# Reading an antibody interface on a WXG100 family protein

## The target and its site

The target is a WXG100 family type VII secretion protein from Chloroflexota, or one domain of it. Proteins of this family are typically small and helical.

Target sequence: MFVANPEFDPESRMALPPDEFIRMLAHDARALAALVTGWADLIDDGTSAQQWEIEGTEYTVSDAMRLMQDAANKLIAQLNVVTPYIEDYKRKHPNGGQ

The binder is an antibody Fv with a heavy chain (HC) and a light chain (LC). H1 to H3 and L1 to L3 are their binding loops, and residues are numbered straight along each chain as shown.

Starting design: VH: QVQLQESGPGLVKPSETLSLTCTVSGGSISESGYSWGWIRQPPGKGLEWIGSIYSSGSIYYNPSLKSRVTISVDTSKNQFSLKMNSMTAADTAVYYCARLVDYYDPDEPESFWELFDYWGQGTLVTVSS VL: QSALTQPPSVSGAPGQRVAISCTGSSADTRVLKSVHWYQQLPRTAPKLLIYGSNKRASGVPDRFSGSQSGTSASLVITGLQPEDEADYFCQSLNVVLQALVFGTGTKVTVL

This is the structural model for those sequences.
Amino acid sequence: MFVANPEFDPESRMALPPDEFIRMLAHDARALAALVTGWADLIDDGTSAQQWEIEGTEYTVSDAMRLMQDAANKLIAQLNVVTPYIEDYKRKHPNGGQ
Amino acid sequence: QVQLQESGPGLVKPSETLSLTCTVSGGSISESGYSWGWIRQPPGKGLEWIGSIYSSGSIYYNPSLKSRVTISVDTSKNQFSLKMNSMTAADTAVYYCARLVDYYDPDEPESFWELFDYWGQGTLVTVSS
Amino acid sequence: QSALTQPPSVSGAPGQRVAISCTGSSADTRVLKSVHWYQQLPRTAPKLLIYGSNKRASGVPDRFSGSQSGTSASLVITGLQPEDEADYFCQSLNVVLQALVFGTGTKVTVL
Repeated sequence: MFVANPEFDPESRMALPPDEFIRMLAHDARALAALVTGWADLIDDGTSAQQWEIEGTEYTVSDAMRLMQDAANKLIAQLNVVTPYIEDYKRKHPNGGQ
Repeated sequence: QVQLQESGPGLVKPSETLSLTCTVSGGSISESGYSWGWIRQPPGKGLEWIGSIYSSGSIYYNPSLKSRVTISVDTSKNQFSLKMNSMTAADTAVYYCARLVDYYDPDEPESFWELFDYWGQGTLVTVSS
Repeated sequence: QSALTQPPSVSGAPGQRVAISCTGSSADTRVLKSVHWYQQLPRTAPKLLIYGSNKRASGVPDRFSGSQSGTSASLVITGLQPEDEADYFCQSLNVVLQALVFGTGTKVTVL
């Protein structure tokens, strides 16, 4: 699935300028949502076996559900950074920035 | 123009670790909006994505290689690197580094995908005793 | 194993039209997204040719066009020229694996 690298680092996101923060949030959210909808589409297919071979690896419904849950939790973690980012930006730019 | 150049040994012994470096010139490896990847091509065969490092600090690996691969970046040298452990003859290939770009077409909301717009020249790595 | 299958070769005389297909397997087709195309001239690195299924990269002649319908993508070369003799690869993103996937490759021969 994903490699053994750590999950995204909230502190590295906090350091980004606003346009990059928004770009990377949108990128990661789209990727995580696409994983969820991709598995959901495969499960919703009426072809009964509910097992798939993708790129040479076999997946069950249990595998798909776990992967969707992991992606949803990562998406929540990404979104939980938004409020701290905004508060940090406001503290550093008390006149709303320029 | 951004240019990428691979460097490293052309010969690696079986079971040893490959170490390659990609040097970026004509632009900064830290420039926002870009990510960096490694791709290989066995002689006379197709392309295989190895992994990529994104500006968010995320690193993605090809699942078939993930147990043996590490990608890293050195911003002070404008370089990113590949290490691949436990090399075998099947790993003999031309190794390319390339710049990964996100793109988005507002008229096609599902077209926000990743592609490689600039490639290095490639370096042949032979695994032989 | 690649999820994207291309014909191993196609050929045409100068001035003719050739088309290269890029097709996913039944399970993989619903998890692969927009297709990009690369040209690899002999003994050179691949070069981006078409992105987002149908958009030409900078400097690519308008005789190259791409399209995608459902599970299949196509690269078309009209007015085939000798310098078009190369290997062509499609590439997509597999969203359930979050992995970049290249097609099997097609050699275009100009007769």

Every structure and outcome here comes from a structure prediction model; none has been tested by experiment.

The site is mostly helical. The target's A31, L32, L35, G38 and W39 offer nonpolar surface, with charged residues such as E20, R23, D28, R30 and D45 around them. A strand region adds W52, I54 and Y59, with E55 in a loop beside it, and the chain's early loop brings N5, P6 and E7.

In the starting design, HC D102 pairs with the target's R23, and HC Y54 and F112 lie against H27. LC R30 pairs with D45, while LC V95, V96 and L97 cover A34, W39 and I54. This is the first parent, and each design below changes the parent of the moment.

## Heavy-chain loops over the helices

What does HC Y34F/Y104D do, with one mutation in H1 and one in H3? Y34 has no lasting contact with the target, and Y104 only grazes the target's R30. Predicted affinity stays level, so the parent is kept. F34 still touches nothing, while D104 forms a salt bridge with R30, as opposite charges can. The contacts don't show why that brings no gain.

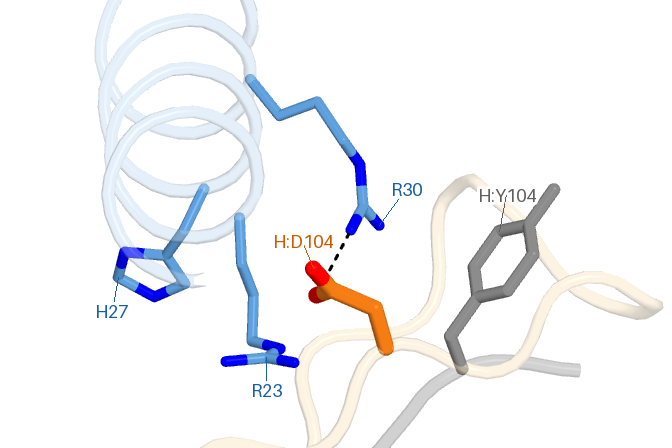
HC Y104D near the target's R23, H27 and R30, with the old side chain in gray, the new one in orange and the target's residues in blue. Here and below, any dashes link polar atoms that lie close in one sampled model; the text goes by what most predictions agree on, which may be fewer bonds.

Can H2 take HC Y54N/Y61W? In the parent, Y54 lies against the target's H27 and Y61 brushes N5. Predicted affinity is essentially unchanged, and the parent stays. N54 now rests on M24 and W61 on E7, while the backbone hydrogen bond from LC A3 to E55 is lost. Perhaps the larger tryptophan makes up for the smaller asparagine.

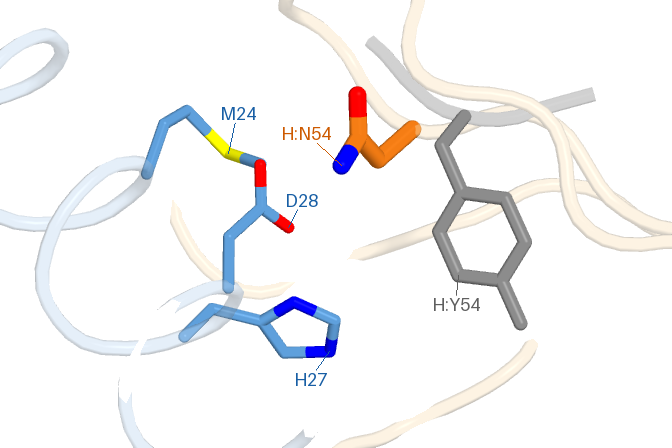
HC Y54N beside the target's M24, H27 and D28.

## Light-chain loops beside I54 and E55

What if HC S58G in H2 is joined by LC D28Q in L1? S58 merely skims the target's F8, and LC D28 sits near E55, negative beside negative. Predicted affinity does not move appreciably, so neither mutation is carried forward. G58 and Q28 make only slight contacts, with M24 and I54. HC Y60 gains a hydrogen bond to the target's D28, but LC R30 loses its salt bridge with D45. Relief from the like charges may be offset by that loss.

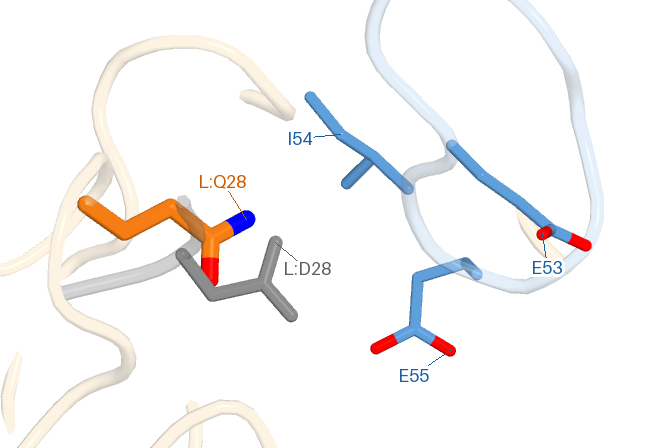
LC D28Q beside the target's E53, I54 and E55.

How does the site respond to HC G33Y/LC N94R, in H1 and L3? G33 lightly touches the target's E20 and R23, and N94 does the same to I54 and E55. Predicted affinity again comes out about equal, and the parent remains. The binder shifts on the target. Y33 makes a backbone hydrogen bond to R23, and R94 forms a salt bridge with E55, a natural match of charges. Other contacts disappear, including the one between LC R30 and L42, which may cancel the benefit.

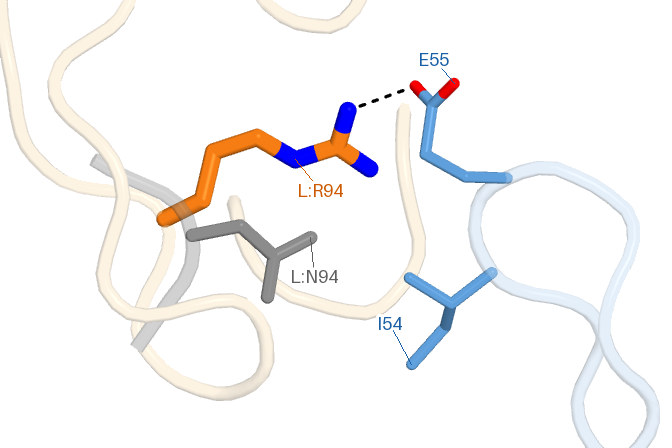
LC N94R beside the target's I54 and E55.

What does LC N94I/V95T do to the same stretch of L3? N94 has only light contact with the target's I54 and E55, while V95 lies against A34. Predicted affinity rises sharply, and both mutations enter the parent. I94 now rests on I54 and E55, whereas T95 keeps only a weak touch on A34 and L35. The binder also shifts, giving HC S58 a hydrogen bond to R13 and HC I59 a backbone pairing with E7. Nonpolar isoleucine plausibly suits I54, but the two mutations were not separated.

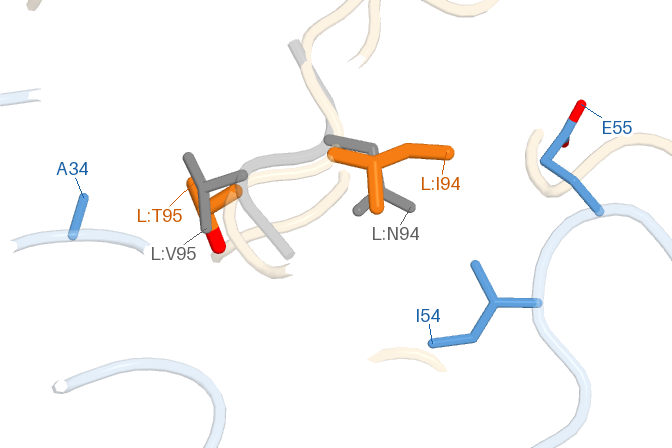
LC N94I/V95T with the target's A34, I54 and E55.

## Where both chains meet the early loop and the helices

Is there room to trim with HC I59T/LC Q98A? In the new parent, I59 pairs backbone to backbone with the target's E7. Q98 makes a backbone hydrogen bond to N5, and its side chain bonds to the backbone of A31 and lies against that residue. Predicted affinity falls, so the parent stands. T59 just grazes E7, and A98 has only faint contact with A4 and L35. Alanine is probably too small to replace what glutamine did, though I59T may share the blame.

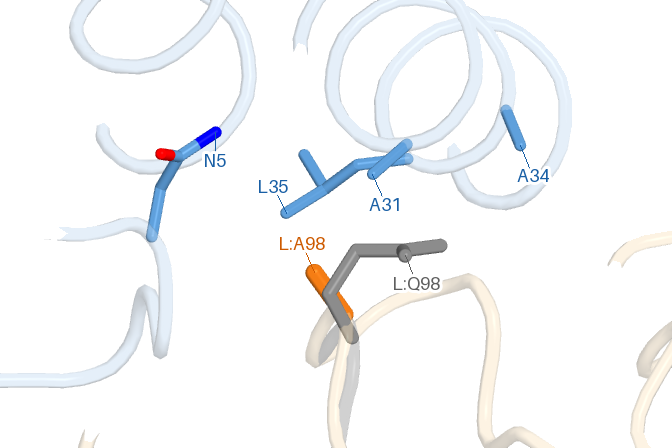
LC Q98A with the target's N5, A31, A34 and L35.

What follows from HC S55N/LC R30T, in H2 and L1? S55 has no lasting contact, while LC R30 now holds the target's D41 through a salt bridge. Predicted affinity drops, and the parent is retained. N55 brushes E20 and R23, and T30 touches nothing. A neutral threonine cannot replace the lost salt bridge, which is a likely part of the cost.

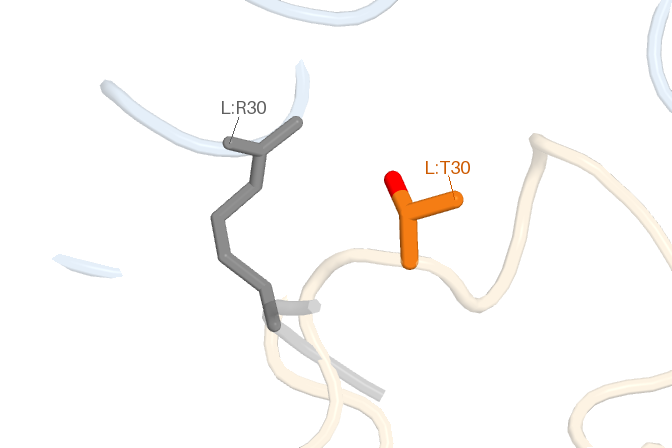
LC R30T, with the old binder laid onto the new pose and no target residue close enough to be drawn.

How does HC G57P/D102A fare, with changes in H2 and H3? G57 barely meets the target's E7, and D102 hydrogen-bonds to H27. Predicted affinity falls steeply, leaving the parent in place. P57 makes light contact with several residues, among them F8, R13 and M24, while A102 makes none. The binder shifts, and HC Y61 loses its backbone hydrogen bond to N5. Alanine's side chain cannot form the hydrogen bond that aspartate made, but the proline may matter as well.

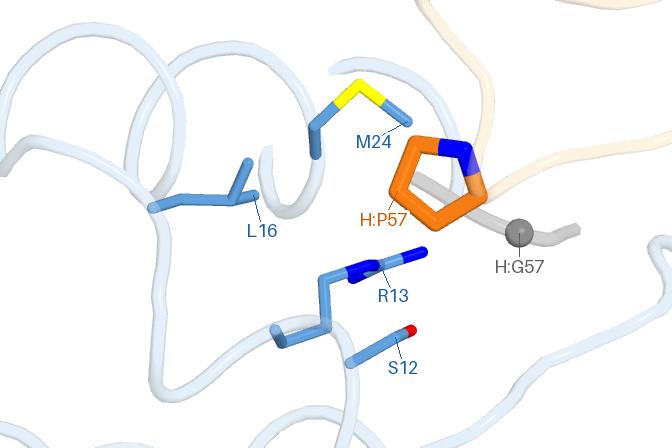
HC G57P with the target's S12, R13, L16 and M24.

What happens with HC Y34E/LC L97F? Y34 makes no lasting contact, while L97 lies against the target's I54 and Y59 and has a backbone hydrogen bond to N5. Predicted affinity is much lower, and the parent carries on. E34 touches nothing either. F97 keeps I54 and Y59 and adds W39, yet the bond to N5 is gone, as is the backbone pairing of HC I59 with E7. Phenylalanine's extra bulk may disturb this fit.

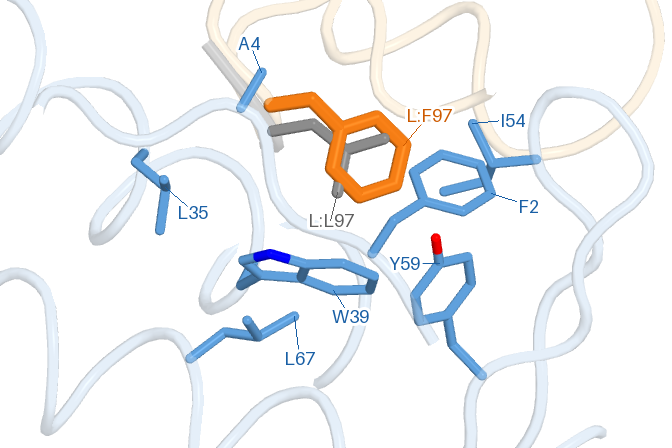
LC L97F with the target's F2, A4, L35, W39, I54, Y59 and L67.

Does HC G33R/F112Y suit H1 and H3? G33 lightly touches the target's R23, and F112 rests on R30. Predicted affinity falls a long way, so the parent is unchanged. Both new residues meet the same target residues as before, but the binder shifts and HC Y54 comes away from M24. An arginine placed near R23 may be repelled by its like charge; beyond that, the contacts give little explanation.

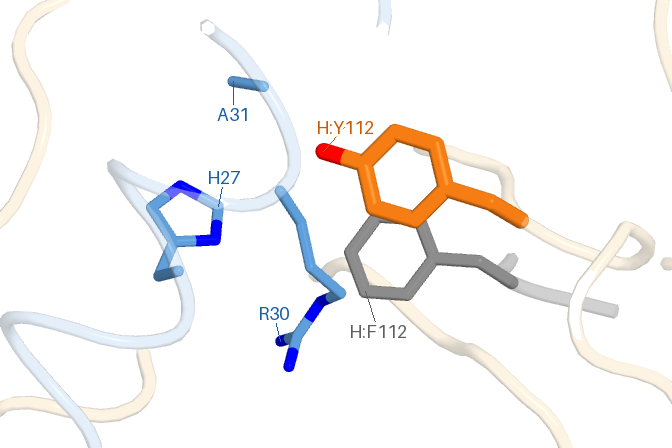
HC F112Y with the target's H27, R30 and A31.

## The light chain on the nonpolar patch

What does LC D28G/Q98L change, in L1 and L3? D28 now has no lasting contact. Q98 still bonds through its backbone to the target's N5 and through its side chain to the backbone of A31. Predicted affinity rises, and this pair joins the parent. G28 barely reaches I54. L98 keeps the backbone bond to N5 and spreads over N5, A31, L32 and L35. A nonpolar side chain of this size probably suits that patch, although D28G could contribute too.

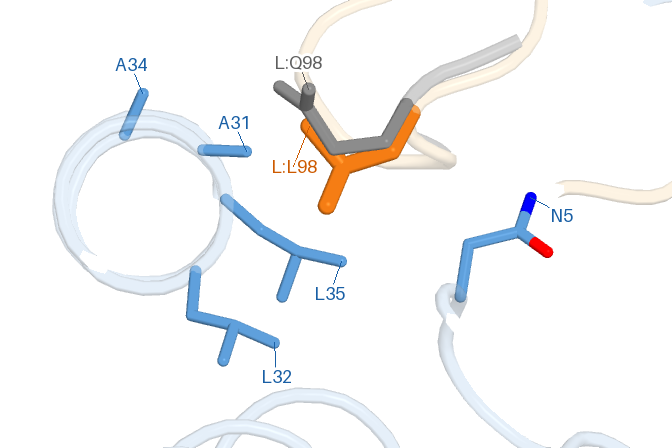
LC Q98L with the target's N5, A31, L32, A34 and L35.

Can the neighboring pair change, as in LC V96D/L97F? V96 lies against the target's G38 and W39 with a backbone hydrogen bond to W39, while L97 covers I54 and Y59. Predicted affinity plunges, and the parent holds. The model does not place either new residue reliably, so their contacts can't be read. Charged aspartate is likely a poor replacement for valine on this nonpolar surface.

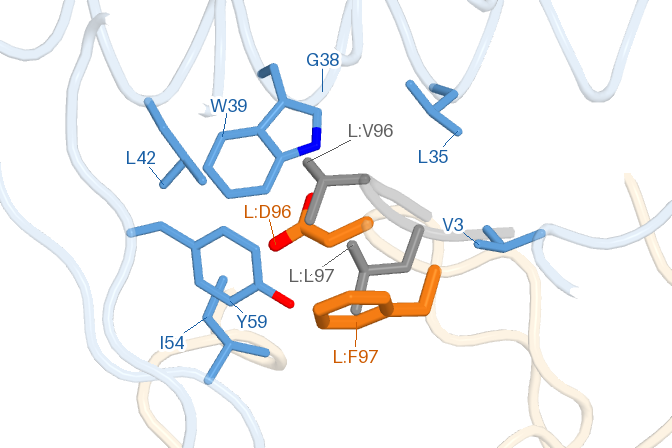
LC V96D/L97F with the target's V3, L35, G38, W39, L42, I54 and Y59.

## The second heavy-chain loop

What does HC G57N/S58W do to H2? G57 is only in light contact with the target's E7, F8, D9 and S12, while S58 hydrogen-bonds to R13 and D28. Predicted affinity falls heavily, and neither mutation is kept. N57 rests on S12 and L16, and W58 on E20, R23 and M24. Even so, the binder shifts, and HC Y54 loses its hold on M24 and H27. Tryptophan is perhaps too large for serine's place.

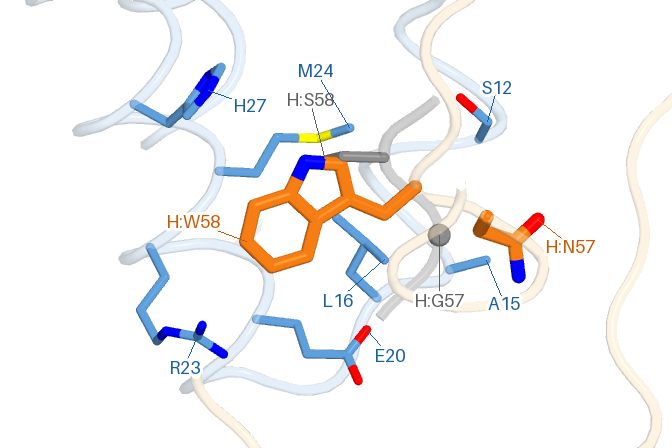
HC G57N/S58W, with the old binder laid onto the new pose, near the target's S12, A15, L16, E20, R23, M24 and H27.

What if HC Y60S is paired with LC L97D? Y60 lies against the target's N5, P6 and H27 and hydrogen-bonds to D28, while L97 covers I54 and Y59. Predicted affinity collapses, and the parent stays. S60 just brushes N5, and D97 ends up near E55. Two negative charges close together probably hurt, as may the loss of the tyrosine's broad contact.

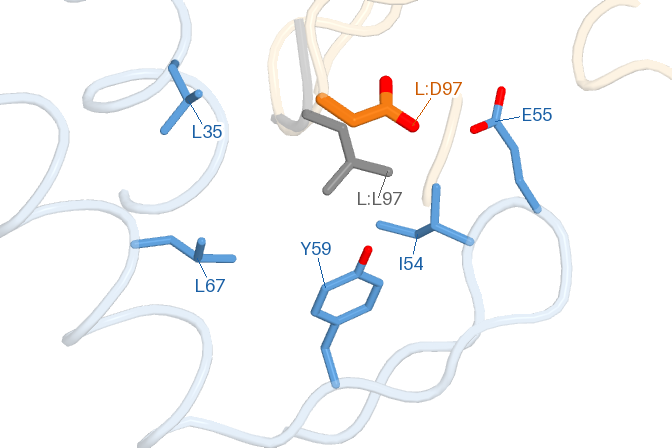
LC L97D with the target's L35, I54, E55, Y59 and L67.

And HC S58G/Y60L? S58 bonds to the target's R13 and D28, and Y60 has the contacts just described. Predicted affinity is far lower, so the parent is not replaced. G58 touches nothing and L60 keeps only P6. Neither new side chain can hydrogen-bond, which fits the loss of the bonds to R13 and D28.

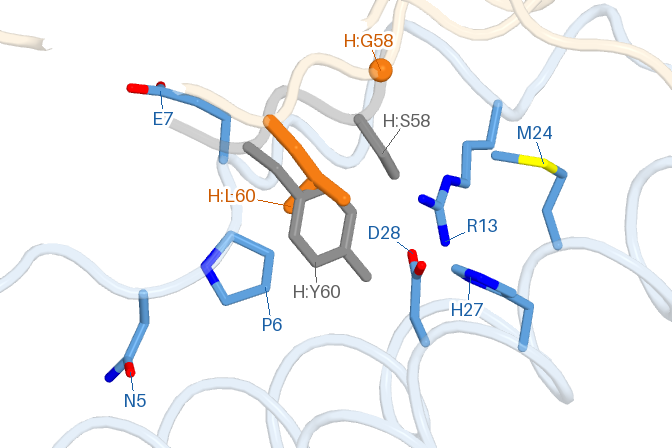
HC S58G/Y60L with the target's N5, P6, E7, R13, M24, H27 and D28.

## The finished interface

The best design carries LC D28G/N94I/V95T/Q98L, with its heavy chain unchanged from the start. Its predicted affinity is far above that of the starting design.

Final design: VH: QVQLQESGPGLVKPSETLSLTCTVSGGSISESGYSWGWIRQPPGKGLEWIGSIYSSGSIYYNPSLKSRVTISVDTSKNQFSLKMNSMTAADTAVYYCARLVDYYDPDEPESFWELFDYWGQGTLVTVSS VL: QSALTQPPSVSGAPGQRVAISCTGSSAGTRVLKSVHWYQQLPRTAPKLLIYGSNKRASGVPDRFSGSQSGTSASLVITGLQPEDEADYFCQSLITVLLALVFGTGTKVTVL

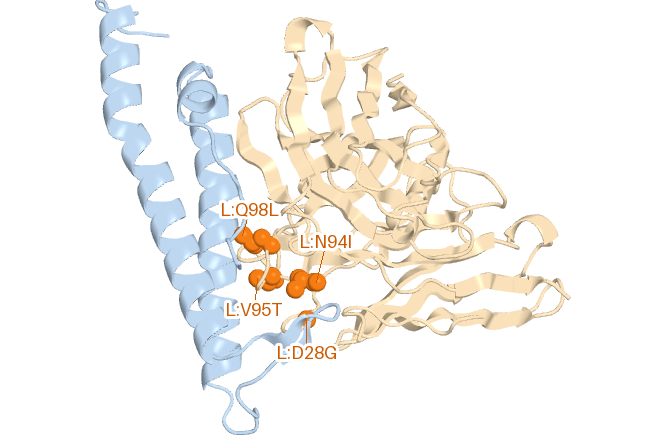
The whole final complex, with the target in pale blue, the binder in pale orange and the side chains that differ from the start as orange spheres.

## What this target wants from a binder

The predictions favor a nonpolar light-chain L3. Position 98 wants a leucine-sized side chain over A31, L32 and L35, since alanine there goes with a loss. Isoleucine at 94 suits I54, and valine at 96 suits W39. Leucine at 97 looks hard to replace: phenylalanine and aspartate both accompany steep losses, though always beside another mutation.

On the heavy chain, H2 does best with a small polar serine at 58, reaching R13 and D28, and a tyrosine at 60, which combines broad contact with a hydrogen bond. Glycine at 58 costs little in the starting pose, where serine hardly touches the target, so a residue's worth depends on the pose. Glycine at 57 also seems worth keeping.

Charge should match its surroundings. LC R30 suits D41 or D45, and HC D102 suits R23 or H27. Best avoided are negative charge beside E55, arginine at HC 33 near R23, and bulk at HC 58. Most mutations were tried in pairs, so these remain leanings, not proofs.